# Editing a nanobody against DNA polymerase III subunit delta

The target is DNA polymerase III subunit delta from Alphaproteobacteria: MSELFSLVAELRRPRLLIRAARAGLQEYNRNRDLKRLTRLADAPSPDRALRLLIEEEARIEATRKAGEAGYSLSRHIELLIAMMGELRLLPRPNGA

The starting nanobody, numbered sequentially along its chain: QVQLQESGGGLVQAGGSLTLSCAVSGLTDLIVALGWFRQAPGKEREFVAAIKVVGGGTYYTDSVKGRFTISRDNAKNTVFLQMNSLKPEDTAVYYCAAADVFGPFDVRPADEYDYWGQGTQVTVSS

Co-folded model of the target and the binder:
């Protein structure tokens, strides 16, 4: 957990995306949402979910930075919501 | 929802000390940086100090280096600002601020912080 939390804590994203993700976090349901986002039959463990979400979010962030026409704002926000939701299920780093 | 509440402000003589506290409550799991800002009358809000949750790195504006120390208590979700050798120029309203995950690479700009307290007055008399 502290490894994954540390990794995510160093990421920087536009404040508009962060605020939108935080607003959606209360509606996040990992059993409903992770199957669609990870394409797995069942919701994986928080550690596995985060590793998959980090990979996919990085791909979308690259399209945002490149200005690609295929960039999906709504999907980017969904991924950030799920990442926030899964981070909350992991133990917190102490003093890190 | 993240809520911040400052305390510990007051009147102190030049050369004296104060400790400011900031209690952080609500959905705090995703906070990655905590900072102190201040605003003197007729001035813009300015950066004072910050601490990153990961790594514990501390940052200070030049005018307070060596005099102020930022620290936090993870068990109580509290951040502190120890202010020593206070000067009349330190007189201001002091604000606590917090930044969410995916937040700032640079902890100094105020617009990088998502949550703010209401402020506590610090007055340093000659």
């Amino acid at each position: 957990m502290s490894e994954l939390f540390s990794l995510v804590a160093e990421l920087r994203r536009p404040r508009l995306l962060i605020r939108a993700a935080r607003a959606g976090l209360q509606e996040y349901n990992r059993n409903r949402d992770l199957k669609r986002l990870t394409r797995l039959a069942d919701a994986p463990s928080p550690d596995r979910a985060l590793r998959l979400l980090i990979e996919e979010e990085a791909r979308i962030e690259a399209t945002r930075k490149a200005g690609e026409a295929g960039y999906s704002l709504s999907r980017h926000i969904e991924l950030l919501i799920a990442m926030m939701g899964e981070l909350r299920l992991l133990p917190r780093p102490n003093g890190a | 929802q993240v809520q911040l509440q400052e305390s510990g402000g007051g009147l102190v003589q030049a050369g004296g000390s104060l400790t400011l506290s900031c209690a952080v409550s609500g959905l705090t799991d995703l906070i990655v940086a905590l900072g102190w800002f201040r605003q003197a009358p007729g001035k813009e809000r300015e950066f004072v100090a910050a601490i990153k949750v990961v790594g514990g790195g501390t940052y200070y504006t030049d005018s307070v280096k060596g005099r102020f120390t930022i620290s936090r208590d993870n068990a109580k979700n509290t951040v502190f600002l120890q202010m020593n050798s206070l000067k009349p120029e330190d007189t201001a309203v002091y604000y606590c601020a917090a930044a969410d995950v995916f937040g700032p690479f640079d902890v100094r700009p105020a617009d990088e912080y998502d949550y703010w307290g209401q402020g506590t007055q610090v007055t340093v008399s000659s």

All structures here, and every verdict on whether an edit helps, hurts or leaves binding alone, are computed rather than measured.

1. What does L30D + V54S + G55K + Y113I do? The binder's L30, in CDR1, rests against target R22, M84, L87 and R88. Its V54 touches target F5 and S6, G55 has no steady partner, and Y113 hydrogen-bonds through its backbone to target R15. The variant ranks far worse than the start, and no reliable pose emerges. Placing a charge against greasy methionine and leucine is a plausible cause, though any of the edits could contribute.

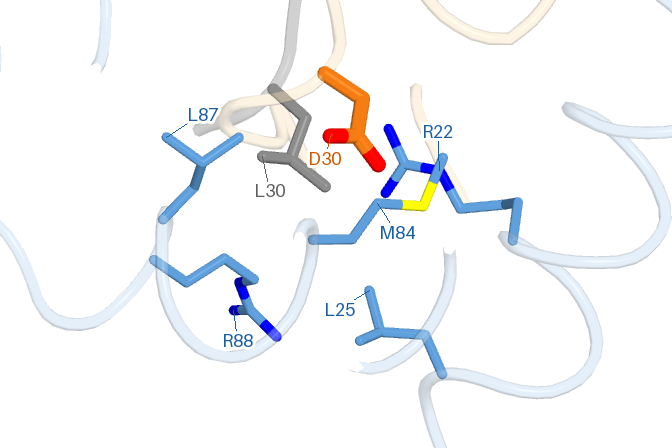
L30D by target R22, M84, L87 and R88, with the variant laid onto the earlier pose, the old side chain gray, the new one orange and the target blue. Here and below, any dashes link polar atoms that lie close in one sampled model; the discussion ignores those that don't recur across predictions.

2. How does L30I + V32A + G56L + F102N fare? Besides L30, this changes V32, which touches target F5 and A9, and G56, which grazes target A96. F102, in CDR3, sits among target V8, L11, I18, L80, M83 and M84. Predicted binding is greatly reduced, and the binder cannot be placed with confidence. A small, polar asparagine probably fills that hydrophobic pocket poorly, but its effect is not isolated.

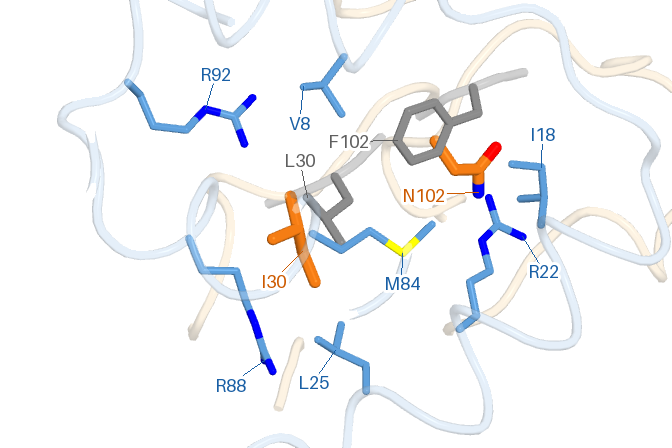
F102N and L30I near target V8, I18, R22, M84 and R88.

3. What about D29Y + D100E + D111E + D114I? Binder D29 forms salt bridges with target R88 and R92, D100 with R22, and D114 with R15, while D111 hydrogen-bonds to R15 through its backbone. This variant ranks far better and becomes the running best. The pose shifts, and Y29 lies against target F5 and the L90 to P93 loop, bonding backbone to backbone with L90. E100 keeps the salt bridge, E111 only brushes R15, and I114 leans on R22. Binder L27 also gains a backbone bond with target R92. The ring's broad contact may be worth more than the lost charge pairs, though the edits share the credit.

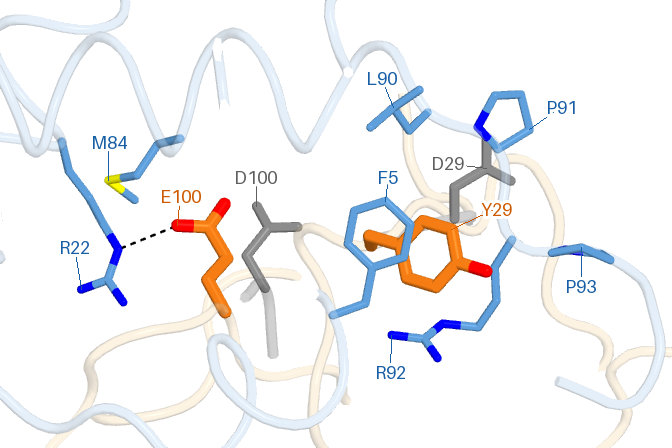
D29Y and D100E with target F5, R22 and L90 to P93, the old binder laid onto the new pose.

4. Where does T28L + L30N + V101I + G103N lead? In the running best, T28 touches target R88, L90 and P91, L30 touches M84, L87 and R88, and V101 touches L87. The backbone of binder G103 bonds to target R12. The result is expected to be a much weaker binder, with no dependable pose. A polar residue in L30's largely hydrophobic site is one suspect among several.

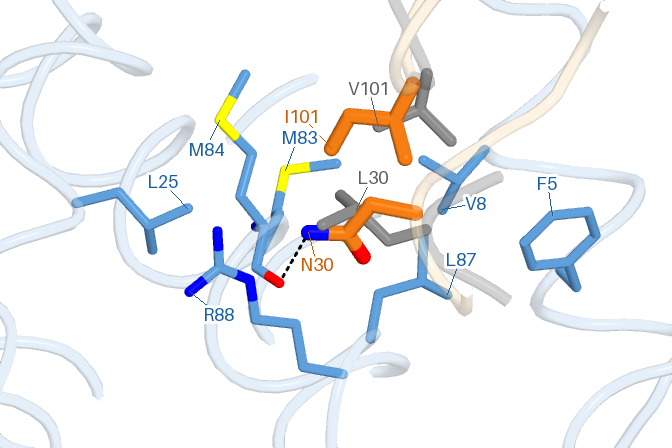
V101I and L30N near target F5, V8, M84, L87 and R88.

5. What happens with P104G + F105G? Both CDR3 residues meet target R12, P104 through a backbone hydrogen bond and F105 through its ring. Predicted binding is improved, and the pair is carried forward into the running best. G104 now bonds backbone to backbone with target L11, while G105 skims A9 and E10. Binder V101 gains contact with target V8, and F102 with R13. Glycine's flexibility probably lets the loop settle closer to the target's backbone.

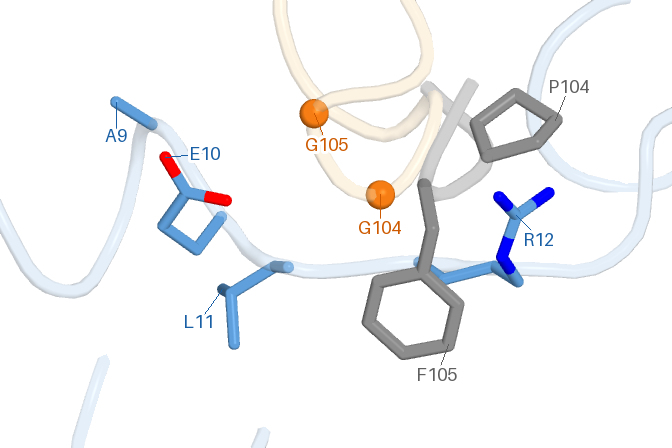
P104G and F105G beside target A9, E10, L11 and R12, the old binder laid onto the new pose.

6. How does L27K + T28A + I31D + I114V compare? Binder L27, T28 and I31 all make backbone-mediated hydrogen bonds to target R92. T28 also touches R88, L90 and P91, and I114 touches R22. The variant ranks far below the running best. V114 still reaches R22, but A28 has no steady contact, D31 only grazes target F5, and K27 lands near the positive R88. Binder Y29 also leaves target F5 and L90. Charge repulsion and a loosened CDR1 are likely contributors.

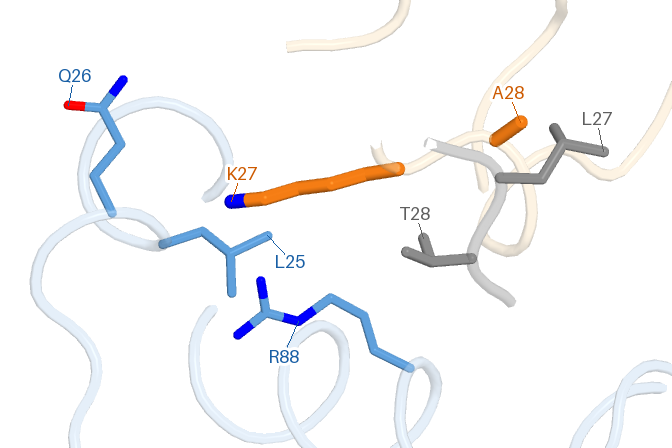
T28A and L27K near target L25, Q26 and R88, the old binder laid onto the new pose.

7. What comes of T28W + F102Y? T28 sits against target R88, L90 and P91, and F102 fills the pocket lined by L11, I18, L80, M83 and M84. Predicted binding is reduced. Y102 stays in the pocket and adds a hydrogen bond to the backbone of L80, but loses M83. W28 touches only target R92, and binder Y29 loses F5 and L90. The bulky tryptophan may unsettle CDR1, so the tyrosine cannot be judged on its own.

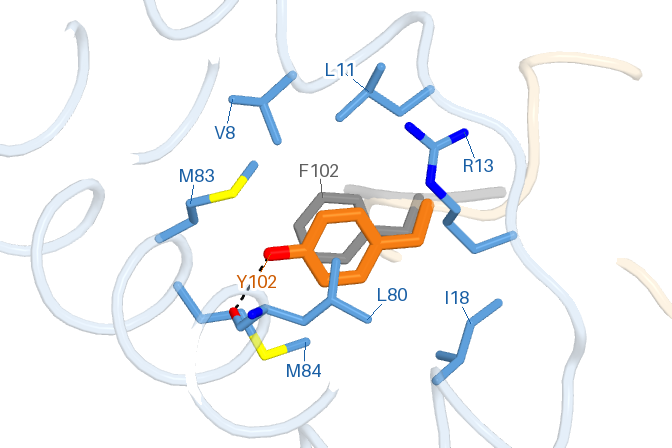
F102Y among target V8, L11, R13, I18, L80, M83 and M84.

8. What does G103W do alone? The glycine follows F102 in CDR3 and hydrogen-bonds to target R12 through its backbone. This variant ranks worse. The tryptophan makes only glancing contact with R12 and R13, and the backbone bonds from binder F102 to target R13 and from G104 to L11 disappear. Binder K52 also ends up near the like-charged R12. The large ring seems to disturb its neighbours while adding little itself.

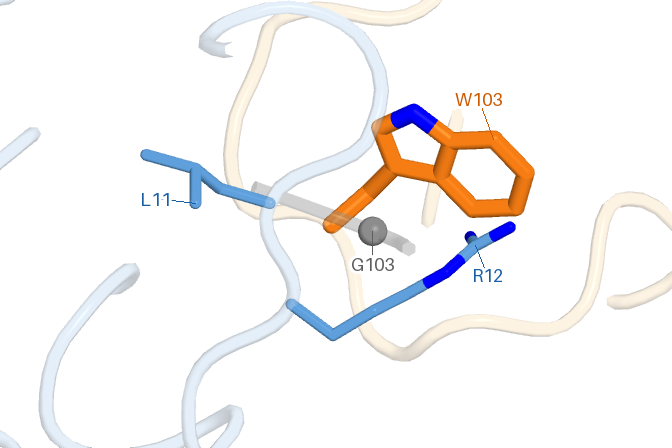
G103W beside target L11 and R12.

9. How about L27W + V101Y? Binder L27 shares a backbone bond with target R92, and V101 nestles against V8 and L87. The model expects a far weaker binder. W27 still bonds to R92 and reaches target A96, but Y101 merely brushes A9, I18 and R22. Binder F102 loses its hold on target R13, and K52 its salt bridge with E10. Tyrosine may be too large for the valine's niche, displacing the residue next door.

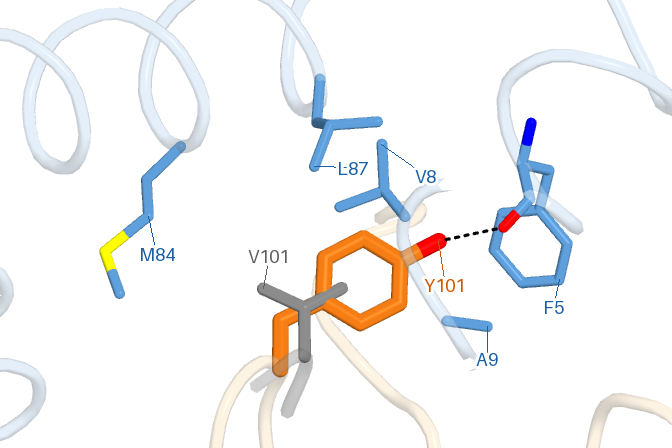
V101Y near target F5, V8, A9, M84 and L87.

10. What follows from L27Y + I31G + V54Y + V101I? L27 and I31 hydrogen-bond to target R92, V54 in CDR2 touches S6, and V101 touches V8 and L87. Predicted binding falls sharply. I101 keeps its partners and adds target M84, and Y54 meets A9. However, Y27 and G31 no longer bond to R92, and binder Y29 slips off target F5 and L90. The contacts suggest that the trouble lies mainly in CDR1.

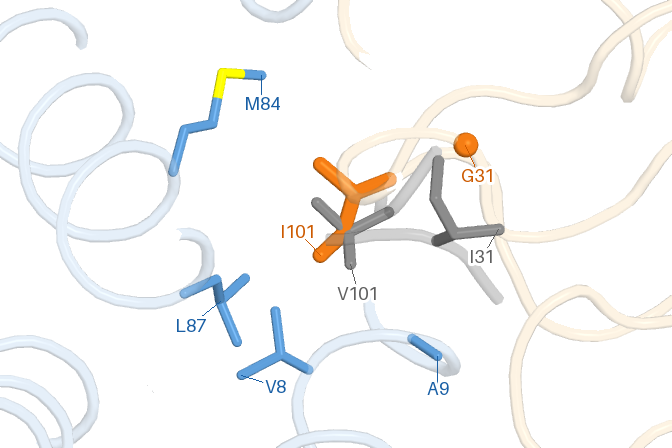
V101I and I31G, with target V8, A9, M84 and L87.

11. What is the effect of G103F? It puts a phenyl ring on the binder glycine whose backbone bonds to target R12. The variant ranks below the running best. F103 hardly reaches R12, and the backbone bonds from binder F102 to target R13 and from G104 to L11 are lost, just as with tryptophan. An aromatic ring here appears to pull this stretch of CDR3 out of line.

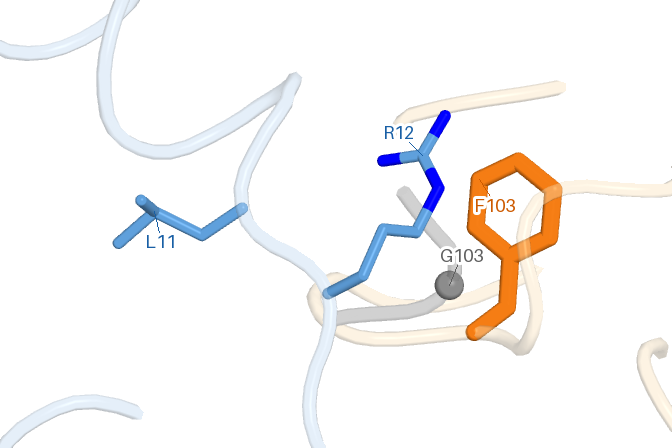
G103F beside target L11 and R12.

12. Does L30V change anything? The binder's leucine spans target M84, L87 and R88, and valine is likewise hydrophobic but a carbon shorter. Predicted binding is greatly reduced. V30 retains only M84, so the site seems to need leucine's reach and shape as well as its greasiness. That would also fit the poor showing of the variants with aspartate, isoleucine or asparagine here, although those carried other edits.

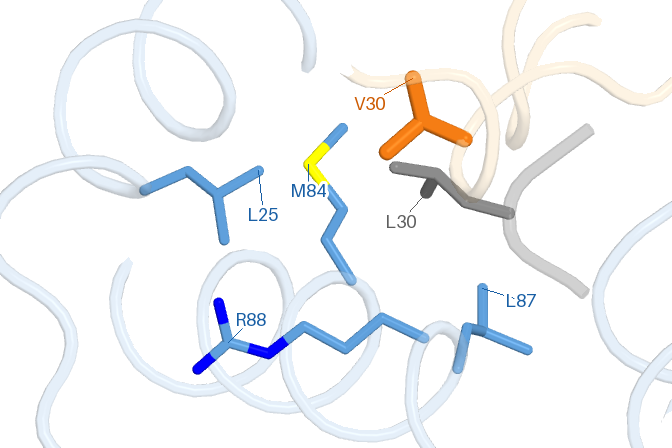
L30V near target L25, M84, L87 and R88.

13. What does G104R + E111D bring? Binder G104 bonds to the backbone of target L11, and E111 lightly touches R15. This is expected to be a weaker binder. D111 stays just as marginal, while R104 gives up the L11 bond and presses against the like-charged R15. The backbone bond between binder F102 and target R13 goes too. Adding positive charge and removing glycine's flexibility probably matter more than shortening the acid.

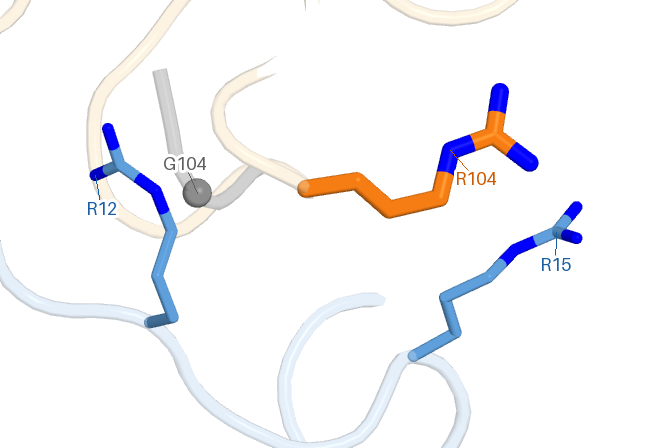
G104R with target R12 and R15, the old binder laid onto the new pose.

14. How does E111Q rank? It removes the charge, while keeping the size, of a CDR3 residue at the fringe of target R15. Predicted binding is essentially unchanged, so the running best keeps its glutamate. Q111 rests against R15, and binder Y29 picks up a contact with target S2. In this design, the negative charge at 111 appears to contribute little.

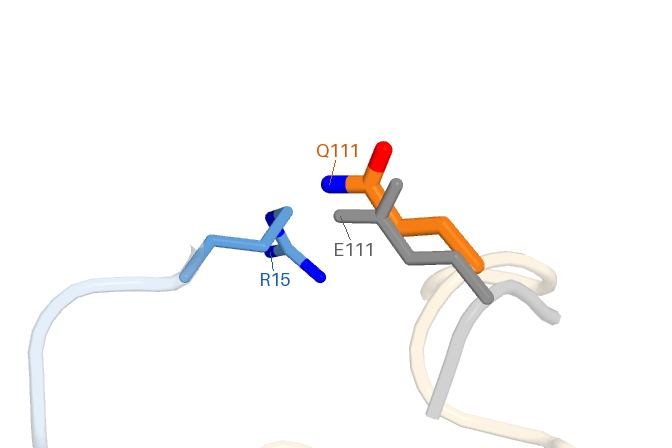
E111Q next to target R15.

15. What happens under Y29F + G104W? Binder Y29 touches target F5, L90 and R92 and bonds to the backbone of L90, while G104 bonds to the backbone of L11. The variant ranks far worse. The pose shifts, and F29 moves to target L87 and R88, which binder L30 no longer touches. W104 exchanges the L11 bond for one to R12 and leans on R15. Bulk at 104 may force the rearrangement, but the missing hydroxyl at 29 could also play a part.

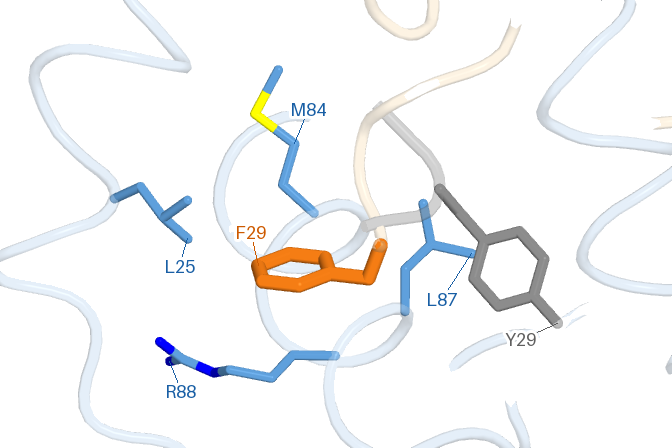
Y29F near target L25, M84, L87 and R88, the old binder laid onto the new pose.

16. What about I31Y? This CDR1 isoleucine meets the target through a backbone hydrogen bond to R92. Predicted binding is reduced. Y31 loses that bond and only skims target F5. Binder T28 lets go of target R88, Y29 of R92 and K52 of E10, although Y29 gains a bond to P91 and E100 new contact with I18 and R22. The isoleucine may help by holding CDR1 in shape.

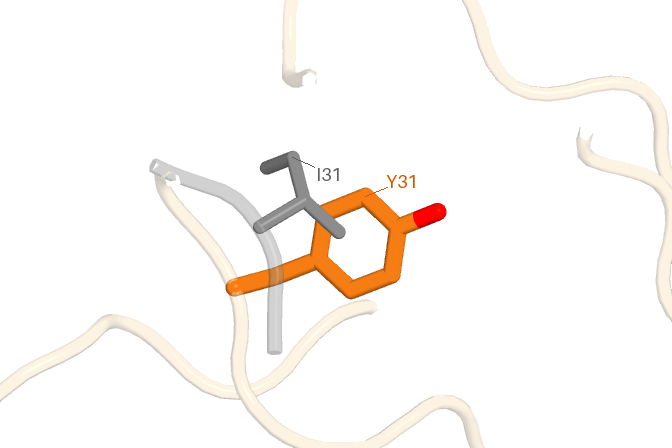
I31Y, with no target residue close enough to be drawn.

17. Where does G103I leave the design? The binder glycine with the backbone bond to target R12 now receives a branched aliphatic side chain. The variant ranks better and becomes the running best. I103 only grazes target L11 and R12, but binder D106 gains salt bridges with R12 and R15. The backbone bonds of F102 and G104, lost with the aromatic replacements, survive. Isoleucine's own contacts do not explain the gain, and it may instead steer the loop into a more useful shape.

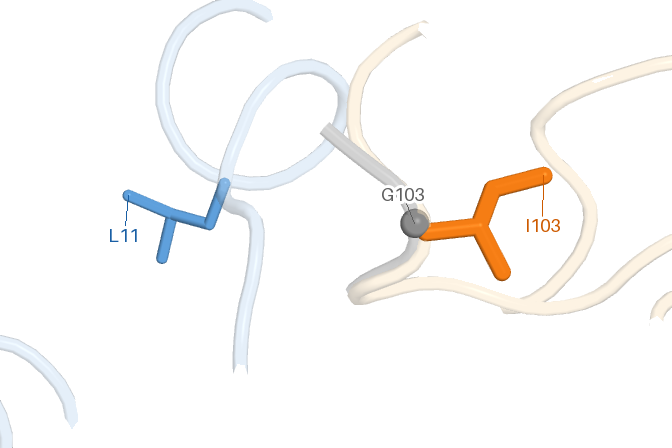
G103I beside target L11.

18. What does Y29P do? The binder's tyrosine lies along target F5 and L90 to P93, with a backbone bond to L90. The outcome is expected to be a weaker binder, and the running best stands. P29 touches F5, R88 and R92 but loses the L90 bond. Binder L27 loses its backbone bond with R92, and T28 its contact with R88 and L90. Proline has neither a backbone NH nor tyrosine's broad ring, which probably loosens the pairing of the two loops.

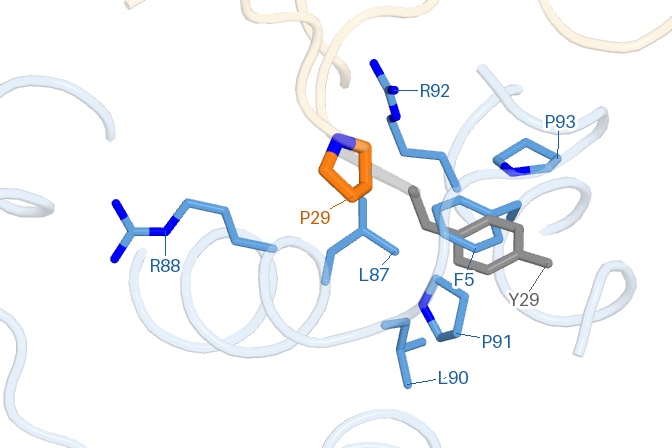
Y29P among target F5, L87, R88 and L90 to P93.

The best design overall comes from variant 17 and carries D29Y + D100E + G103I + P104G + F105G + D111E + D114I. It ranks far better than the start, and its interface is predicted with confidence.

Its sequence is: QVQLQESGGGLVQAGGSLTLSCAVSGLTYLIVALGWFRQAPGKEREFVAAIKVVGGGTYYTDSVKGRFTISRDNAKNTVFLQMNSLKPEDTAVYYCAAAEVFIGGDVRPAEEYIYWGQGTQVTVSS

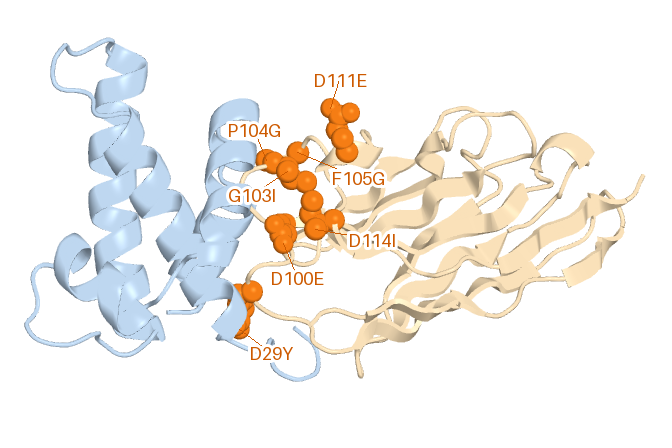
The whole final complex, with the target pale blue, the binder pale orange and the side chains that differ from the start as orange spheres.

So what does this target want from a binder? The predictions favor hydrophobic anchors on its helices: phenylalanine at binder position 102 in the pocket of target L11, I18, L80, M83 and M84, a compact valine at 101 against V8 and L87, and leucine at 30 across M84, L87 and R88. L30 has the most direct support, since even valine is predicted to cost a great deal.

They also favor close pairing with the target's loops. In CDR1, that means tyrosine at 29 along target F5 and L90 to P93, with binder L27, T28 and I31 bonding to R92. In CDR3, it means isoleucine at 103 and glycines at 104 and 105, with backbone bonds to target L11 and R13. Around the rim, binder E100, D106 and E112 pair with target R22, R12 and R15, and K52 pairs with E10, while the charge at 111 looks dispensable.

The predictions disfavor shortening L30, aromatic rings at 103, tyrosine at 31 and proline at 29. With less certainty, because these edits came in combination, they also argue against polar residues at the hydrophobic anchors, large side chains at 28, 101 or 104, and positive charges near the target's arginines.